# Mutating a minibinder against a Flavobacteriales hydrolase

The target is a hydrolase from Flavobacteriales.

Target sequence: MIIQLDFDGTLVNFNYPLVGNLNLGCKEVVAELFERGHTIHLNTYRANISTIDLENALEFLKNNELMHCISVVNSQKKLPPTWDIDAAIELNELFLDDDSDGIPLKWDHTGKMKMVDWRVVKSLLKQKQII

Starting binder: QSLKEILKEQFEEFEEFIKKNPSEDSEKILREIKTIKELFEKANSKEEILAFLYELLEIYKSDRPFRYLVYKLLRIVEQQ

Predicted complex (target, then binder):
């Protein structure tokens, strides 16, 4: 299926304009999605803002061995849909984005912002045989 | 360069970004930034500016354009 993968608050804690710290568990799930043959698009607001902001995100992905999993880089035009894996399967498109209403979230290390909880997301994706 | 002048430049840059990248929310965003600019003109200290930025973060944490703007402004103000 097509995976629309966000960056800030999803792969890293939200720390714009800086690149945040790696969100634990994300690399394992993204790698499993890639190995299962899903098409992964990086869908980040950094691409809307500037070339430099996007390049910083891409450099982070290269440094964390994730860039090879990404087939397309897109700007964000709309908010992601509500978190609903069954609807995503039917539409053949899944958003992994901290702004998706109802996606599992956890506090980042600062305690000030939430980010995707990849431990819970991984369990849900396994239950649905997406990974 | 003063903190208020730096913030004014950032607001103008943001307004230009929104105008160059129109969406169905563009008019709403431009109205809201206008109100925000007026509030920052009235601020009398770095402490007042920071307190206001934290309030804006709560208001706009689910609004991508403003969330990204407010986080950038927080970094700028904290470095002054």

All structures and effects on binding described here come from computation, not experiment.

## Binder helix 1

What does F17V do to the starting binder?

Result: The modelled interface improves, and this mutant becomes the template, the design on which further mutations are made. Phenylalanine touches target Y45, N48 and I49, whereas valine touches only I49. Binder N21 now hydrogen-bonds to target N48, suggesting that the smaller side chain allows a closer fit nearby.

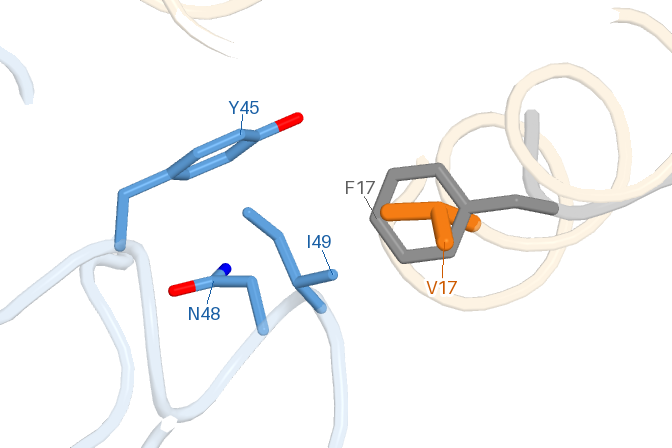
F17V beside target Y45, N48 and I49, with the old side chain gray, the new one orange and target residues blue. Each close-up shows one of several predicted models, with close polar atoms joined by dashes; a bond that most other predictions lack is treated as absent in the text.

How does E15A, in the same helix, fare?

Result: It is predicted to be neutral and is not kept. Neither glutamate nor alanine makes lasting contact with the target.

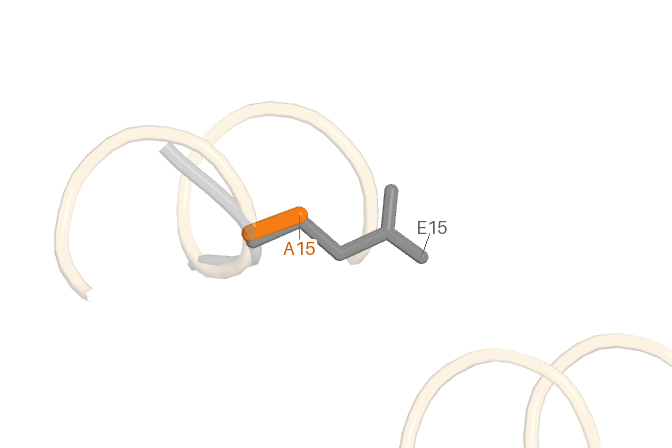
E15A, with no target residue near enough to draw.

## Binder helix 4 and the target's aspartates

What is the effect of Y68R?

Result: The mutant is expected to be a much weaker binder. Tyrosine hydrogen-bonds to target D8 and nestles among F14, Y16, Y45 and I49. Arginine instead pairs with target D98 and D99 and touches F14 and M113. The binder shifts, and its N21 leaves target N48.

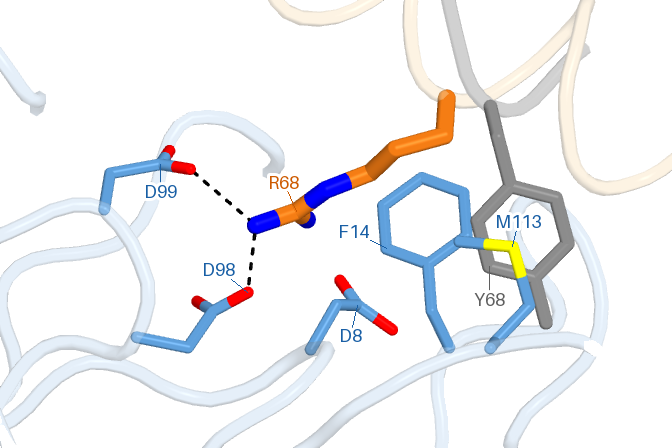
Y68R with target D8, F14, D98, D99 and M113, the old binder overlaid on the new pose.

What happens with K8A/Y54D/Y71F?

Result: The combination is predicted to be beneficial and becomes the template. Binder positions 8 and 54 make no stable target contact. Without its hydroxyl, the ring at 71 keeps target F14 and M113 and adds N15. That may explain the gain, but no mutation is isolated.

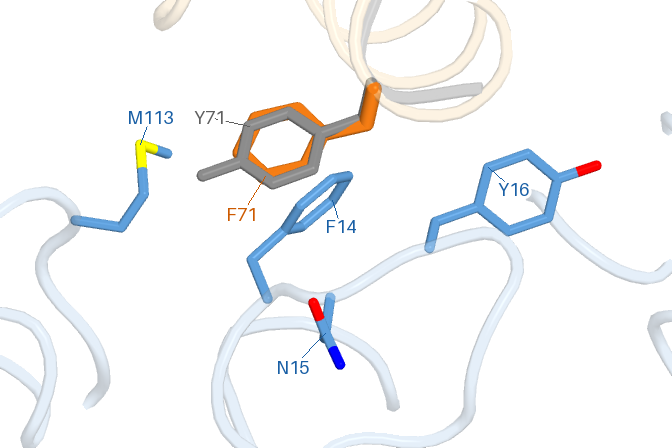
Y71F among target F14, N15, Y16 and M113.

How does R64K/F71N/K72L compare with the template?

Result: It is a far poorer predicted binder. At 64, arginine forms salt bridges with target D97 and D99; lysine pairs with D6, D97 and D98 but loses Y45 and Q76. Asparagine at 71 retains only target F14, while leucine at 72 preserves the contacts with Y16 and P17. Losses at both 64 and 71 could contribute.

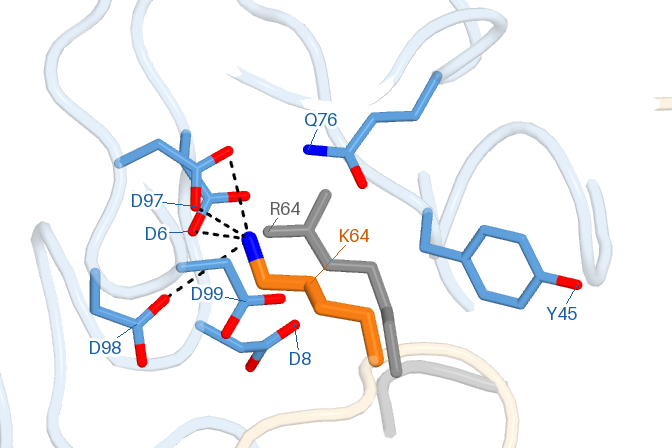
R64K near target D6, Y45, Q76, D97, D98 and D99.

What does R64H do?

Result: The modelled interface deteriorates sharply. Histidine still touches target Y45 and hydrogen-bonds to Q76 and D99, but the salt bridges at 64 vanish. Binder R67 gains one with target D98, evidently without compensating. Histidine is short and mostly uncharged, so this acidic site probably favors a long, positive side chain.

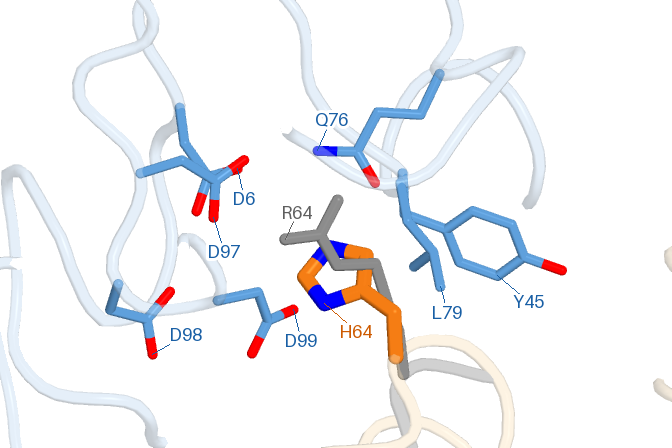
R64H facing target Y45, Q76, D97, D98 and D99.

## The target loop from F14 to L18, and M113

What follows from I18V/V70I/R75Y?

Result: This mutant is expected to be a stronger binder and is the new template. Position 18 loses a glancing contact with target Y45, and 70 has no steady partner either way. Tyrosine at 75 rests on target P17 and L18, as arginine did. A ring may suit these nonpolar residues better, though its share of the gain is unknown.

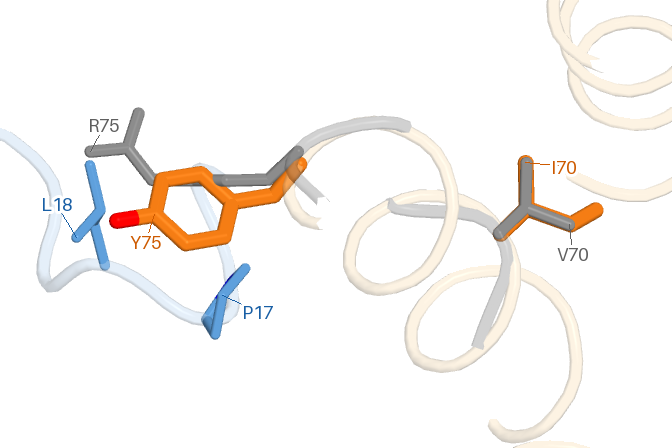
R75Y and V70I, with target P17 and L18.

How does Y68R behave in this template?

Result: It is predicted to be strongly deleterious. Arginine stays against target F14, Y16 and Y45 but loses I49 and the hydrogen bond to D8, while binder R64 parts from target Y45. Both Y68R mutants suggest that this site prefers an aromatic ring with a hydrogen-bonding tip.

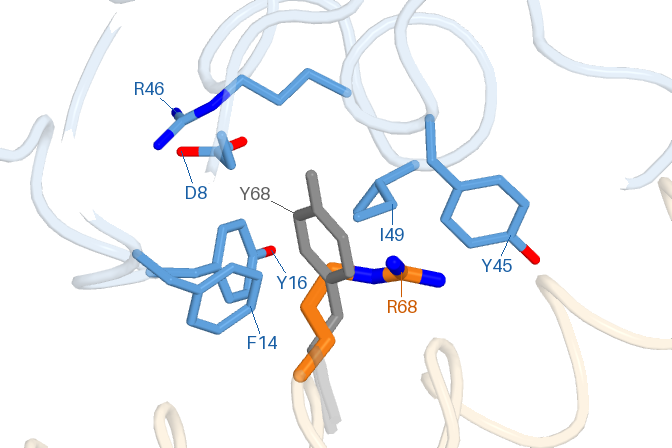
Y68R amid target D8, F14, Y16, Y45, R46 and I49.

What is the effect of D25Y/F71L/K72Y?

Result: The modelled interface deteriorates greatly. Tyrosine at 25, in helix 2, makes fuller contact with target L79, and tyrosine at 72 keeps Y16 and P17. However, leucine at 71 loses target N15 and M113, and binder N21 loses its hydrogen bond to target N48. These losses may outweigh the added packing.

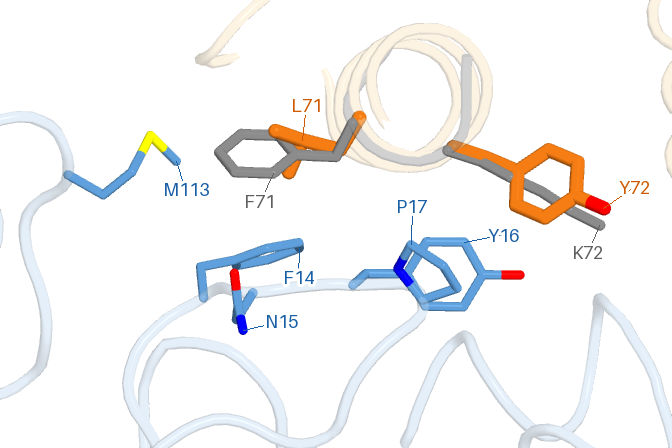
F71L and K72Y along target F14, N15, Y16, P17 and M113.

What happens with K61I, in helix 3?

Result: It is predicted to be harmless but brings no gain, so the template stands. Both side chains touch target M113, suggesting that this contact needs no charge.

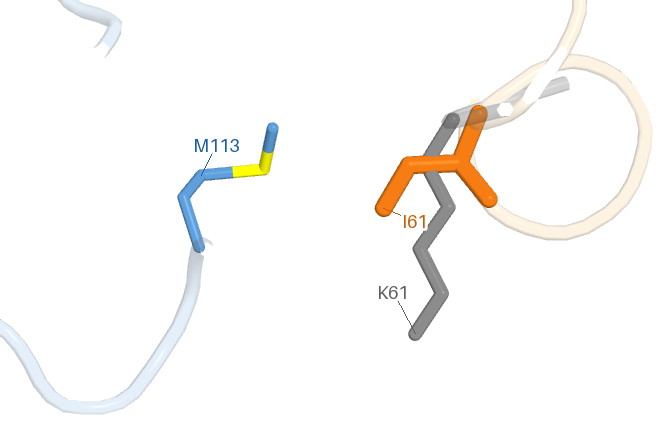
K61I next to target M113.

What does F71L do alone?

Result: It gives a poorer predicted binder. Leucine holds target F14 but gives up N15 and M113. Although hydrophobic, it apparently cannot span the surface a flat ring covers, and it adds no contact in exchange.

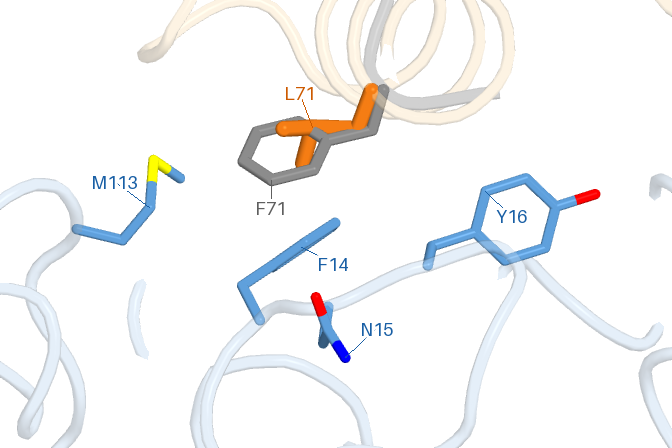
F71L beside target F14, N15, Y16 and M113.

## The contact face of binder helix 4

How does R64M/P65R/Y68S fare?

Result: The set is predicted to be very harmful. In this template, binder R64 forms salt bridges with target D6, D97, D98 and D99. Methionine forms none, and the binder shifts, bringing positions 64 and 65 against target K77. Serine at 68 keeps target Y45 and I49 but loses D8, F14 and Y16. Two apparent anchors are thus disrupted together.

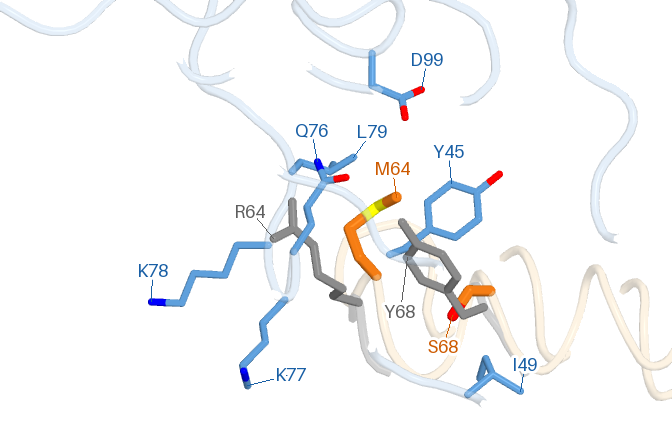
R64M and Y68S with target Y45, I49, Q76, K77 and D99, the old binder overlaid on the new pose.

What follows from Q1M/E16Q/K72A?

Result: A much weaker binder is expected. Positions 1 and 16 have no steady target partners. Alanine at 72 keeps target Y16 but loses P17. Binder R64 also leaves target Q76 and approaches the like-charged K77, which may add to the cost; the contacts do not explain that move.

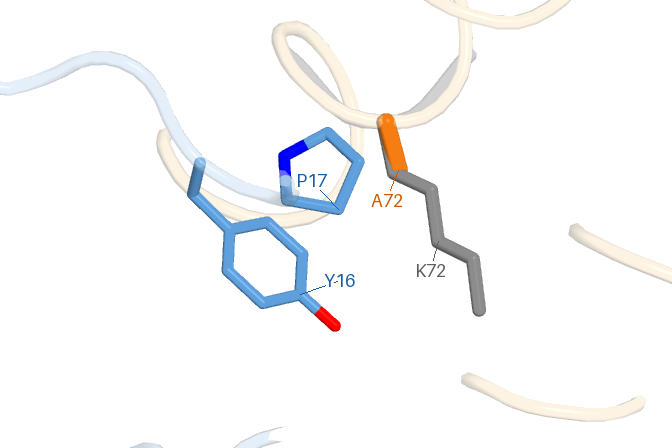
K72A beside target Y16 and P17.

How does S62F/R67I/F71E compare with the template?

Result: The modelled interface deteriorates markedly. Loop position 62 loses a faint contact with target D99. Isoleucine at 67 keeps target F14 but cannot form the salt bridge to D99. Glutamate at 71 loses target N15 and M113 and sets a charge against the nonpolar F14, probably a poor match.

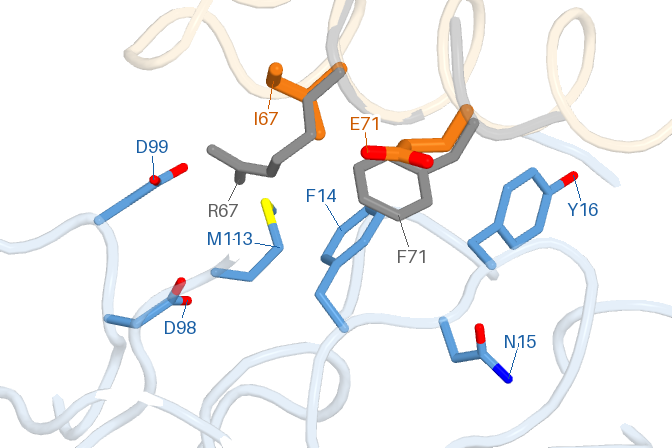
F71E and R67I with target F14, N15, D99 and M113.

What does R64G/P65S/Y75K do?

Result: It yields a far poorer predicted binder, docked in a different way. Glycine removes the salt bridges at 64, and position 65 moves from target Y45 to Y16. Lysine at 75 abandons target P17 and L18 for F14, M113, D98 and D99, perhaps drawn by the vacated aspartates.

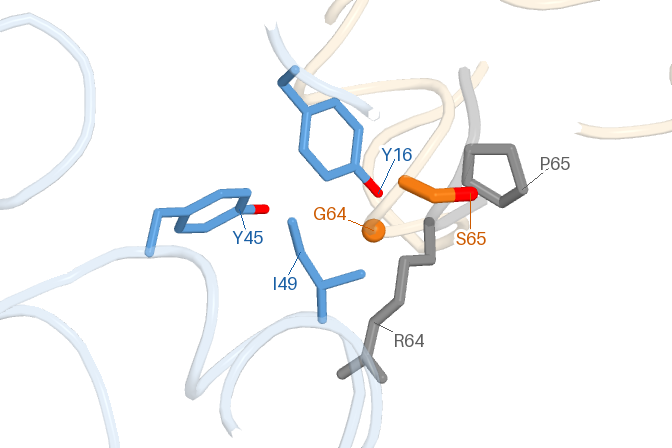
R64G and P65S with target Y16, Y45 and I49, the old binder overlaid on the new pose.

What is the effect of R64K/R67K/K72A?

Result: It is predicted to be deleterious. Both lysines pair with target aspartates, but position 64 loses target Q76 and D98, and 72 loses P17. New packing by binder V17, L57 and F71 may soften the cost. The drop is smaller than with Q1M/E16Q/K72A, so that earlier loss cannot simply be assigned to K72A.

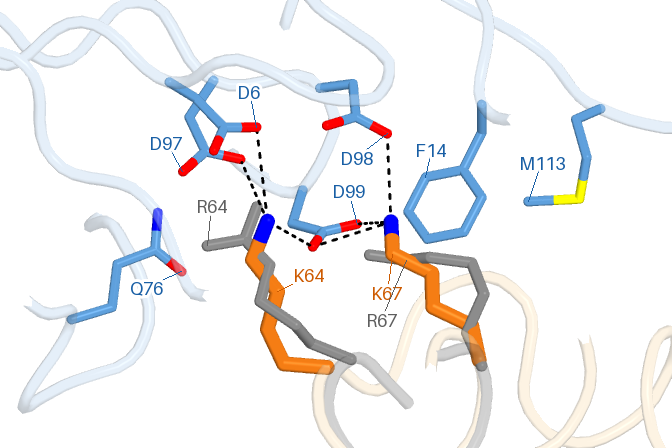
R64K and R67K near target D6, F14, Q76, D97, D98 and D99.

What happens with N21F/R64K/K72A?

Result: This mutant is expected to be a much weaker binder. Phenylalanine at loop position 21 touches target N48 and S75 but cannot supply asparagine's hydrogen bond. Lysine at 64 keeps target Q76 here while losing D98, and alanine at 72 again loses P17. The separate costs cannot be untangled.

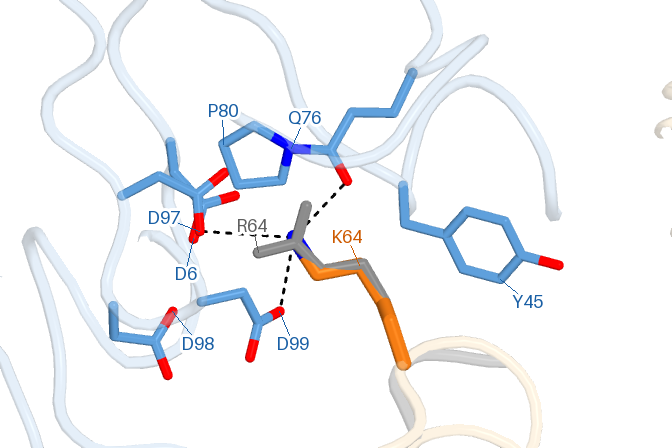
R64K among target D6, Y45, Q76, D97, D98 and D99.

How does R67M fare?

Result: It is predicted to be harmful. Methionine keeps target F14 and adds M113 but forfeits the salt bridge to D99. Charge pairing seems worth more here than extra nonpolar contact.

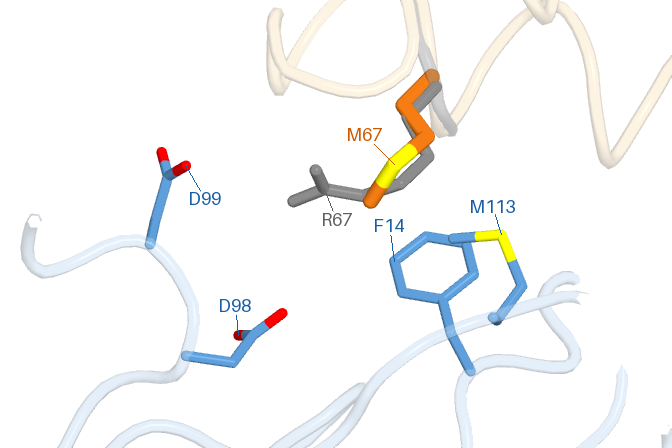
R67M near target F14, D98, D99 and M113.

What does N21Y/F71T/Y75F do?

Result: The combination is predicted to be neutral, leaving the template unchanged. Tyrosine at 21 trades the hydrogen bond to target N48 for contact with Q76. Threonine at 71 loses target N15 and M113 but hydrogen-bonds to the backbone of Y16, which may compensate. Phenylalanine at 75 still covers target P17 and L18, hinting that the hydroxyl is dispensable.

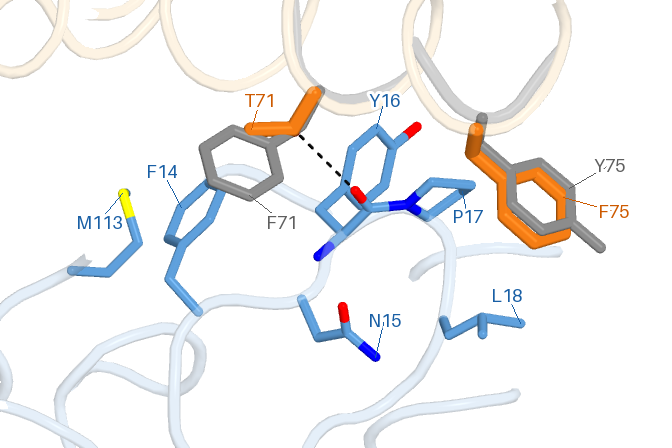
F71T and Y75F along target F14, N15, Y16, P17, L18 and M113.

## The whole interface

The best design carries K8A/F17V/I18V/Y54D/V70I/Y71F/R75Y. It is a far better predicted binder than the starting design, and its interface is modelled with confidence.

Final binder: QSLKEILAEQFEEFEEVVKKNPSEDSEKILREIKTIKELFEKANSKEEILAFLDELLEIYKSDRPFRYLIFKLLYIVEQQ

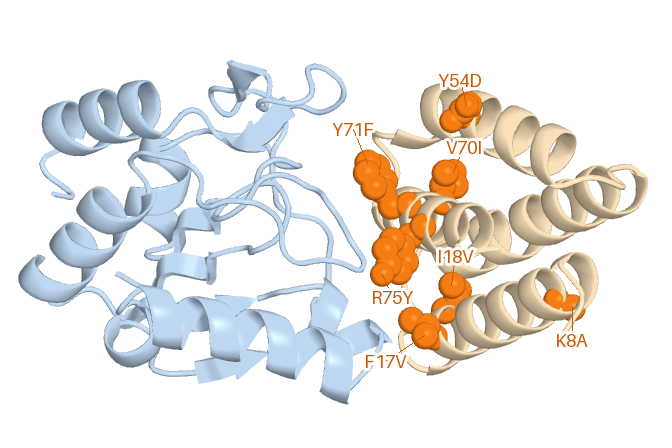
The final complex, with the target pale blue, the binder pale orange and side chains that differ from the start as orange spheres.

The predictions favor an interface carried by binder helix 4, with two anchors. Arginine at 64 reaches target D6, D97, D98 and D99 and hydrogen-bonds to Q76. Tyrosine at 68 lies among the target's aromatic residues and hydrogen-bonds to D8. A positive side chain at 67 supports them by pairing with target D99.

Along the target loop, the favored design has phenylalanine at 71, a side chain at 72 long enough to reach target P17, and an aromatic ring at 75, although the evidence for 72 and 75 comes only from combined mutations. Near target N48 and I49, the models favor a compact valine at binder position 17, with binder N21 supplying a hydrogen bond.

The predictions argue against removing the positive charge at binder position 64 or 67, placing arginine at 68, or replacing the ring at 71 with a side chain that loses contacts and offers none in return.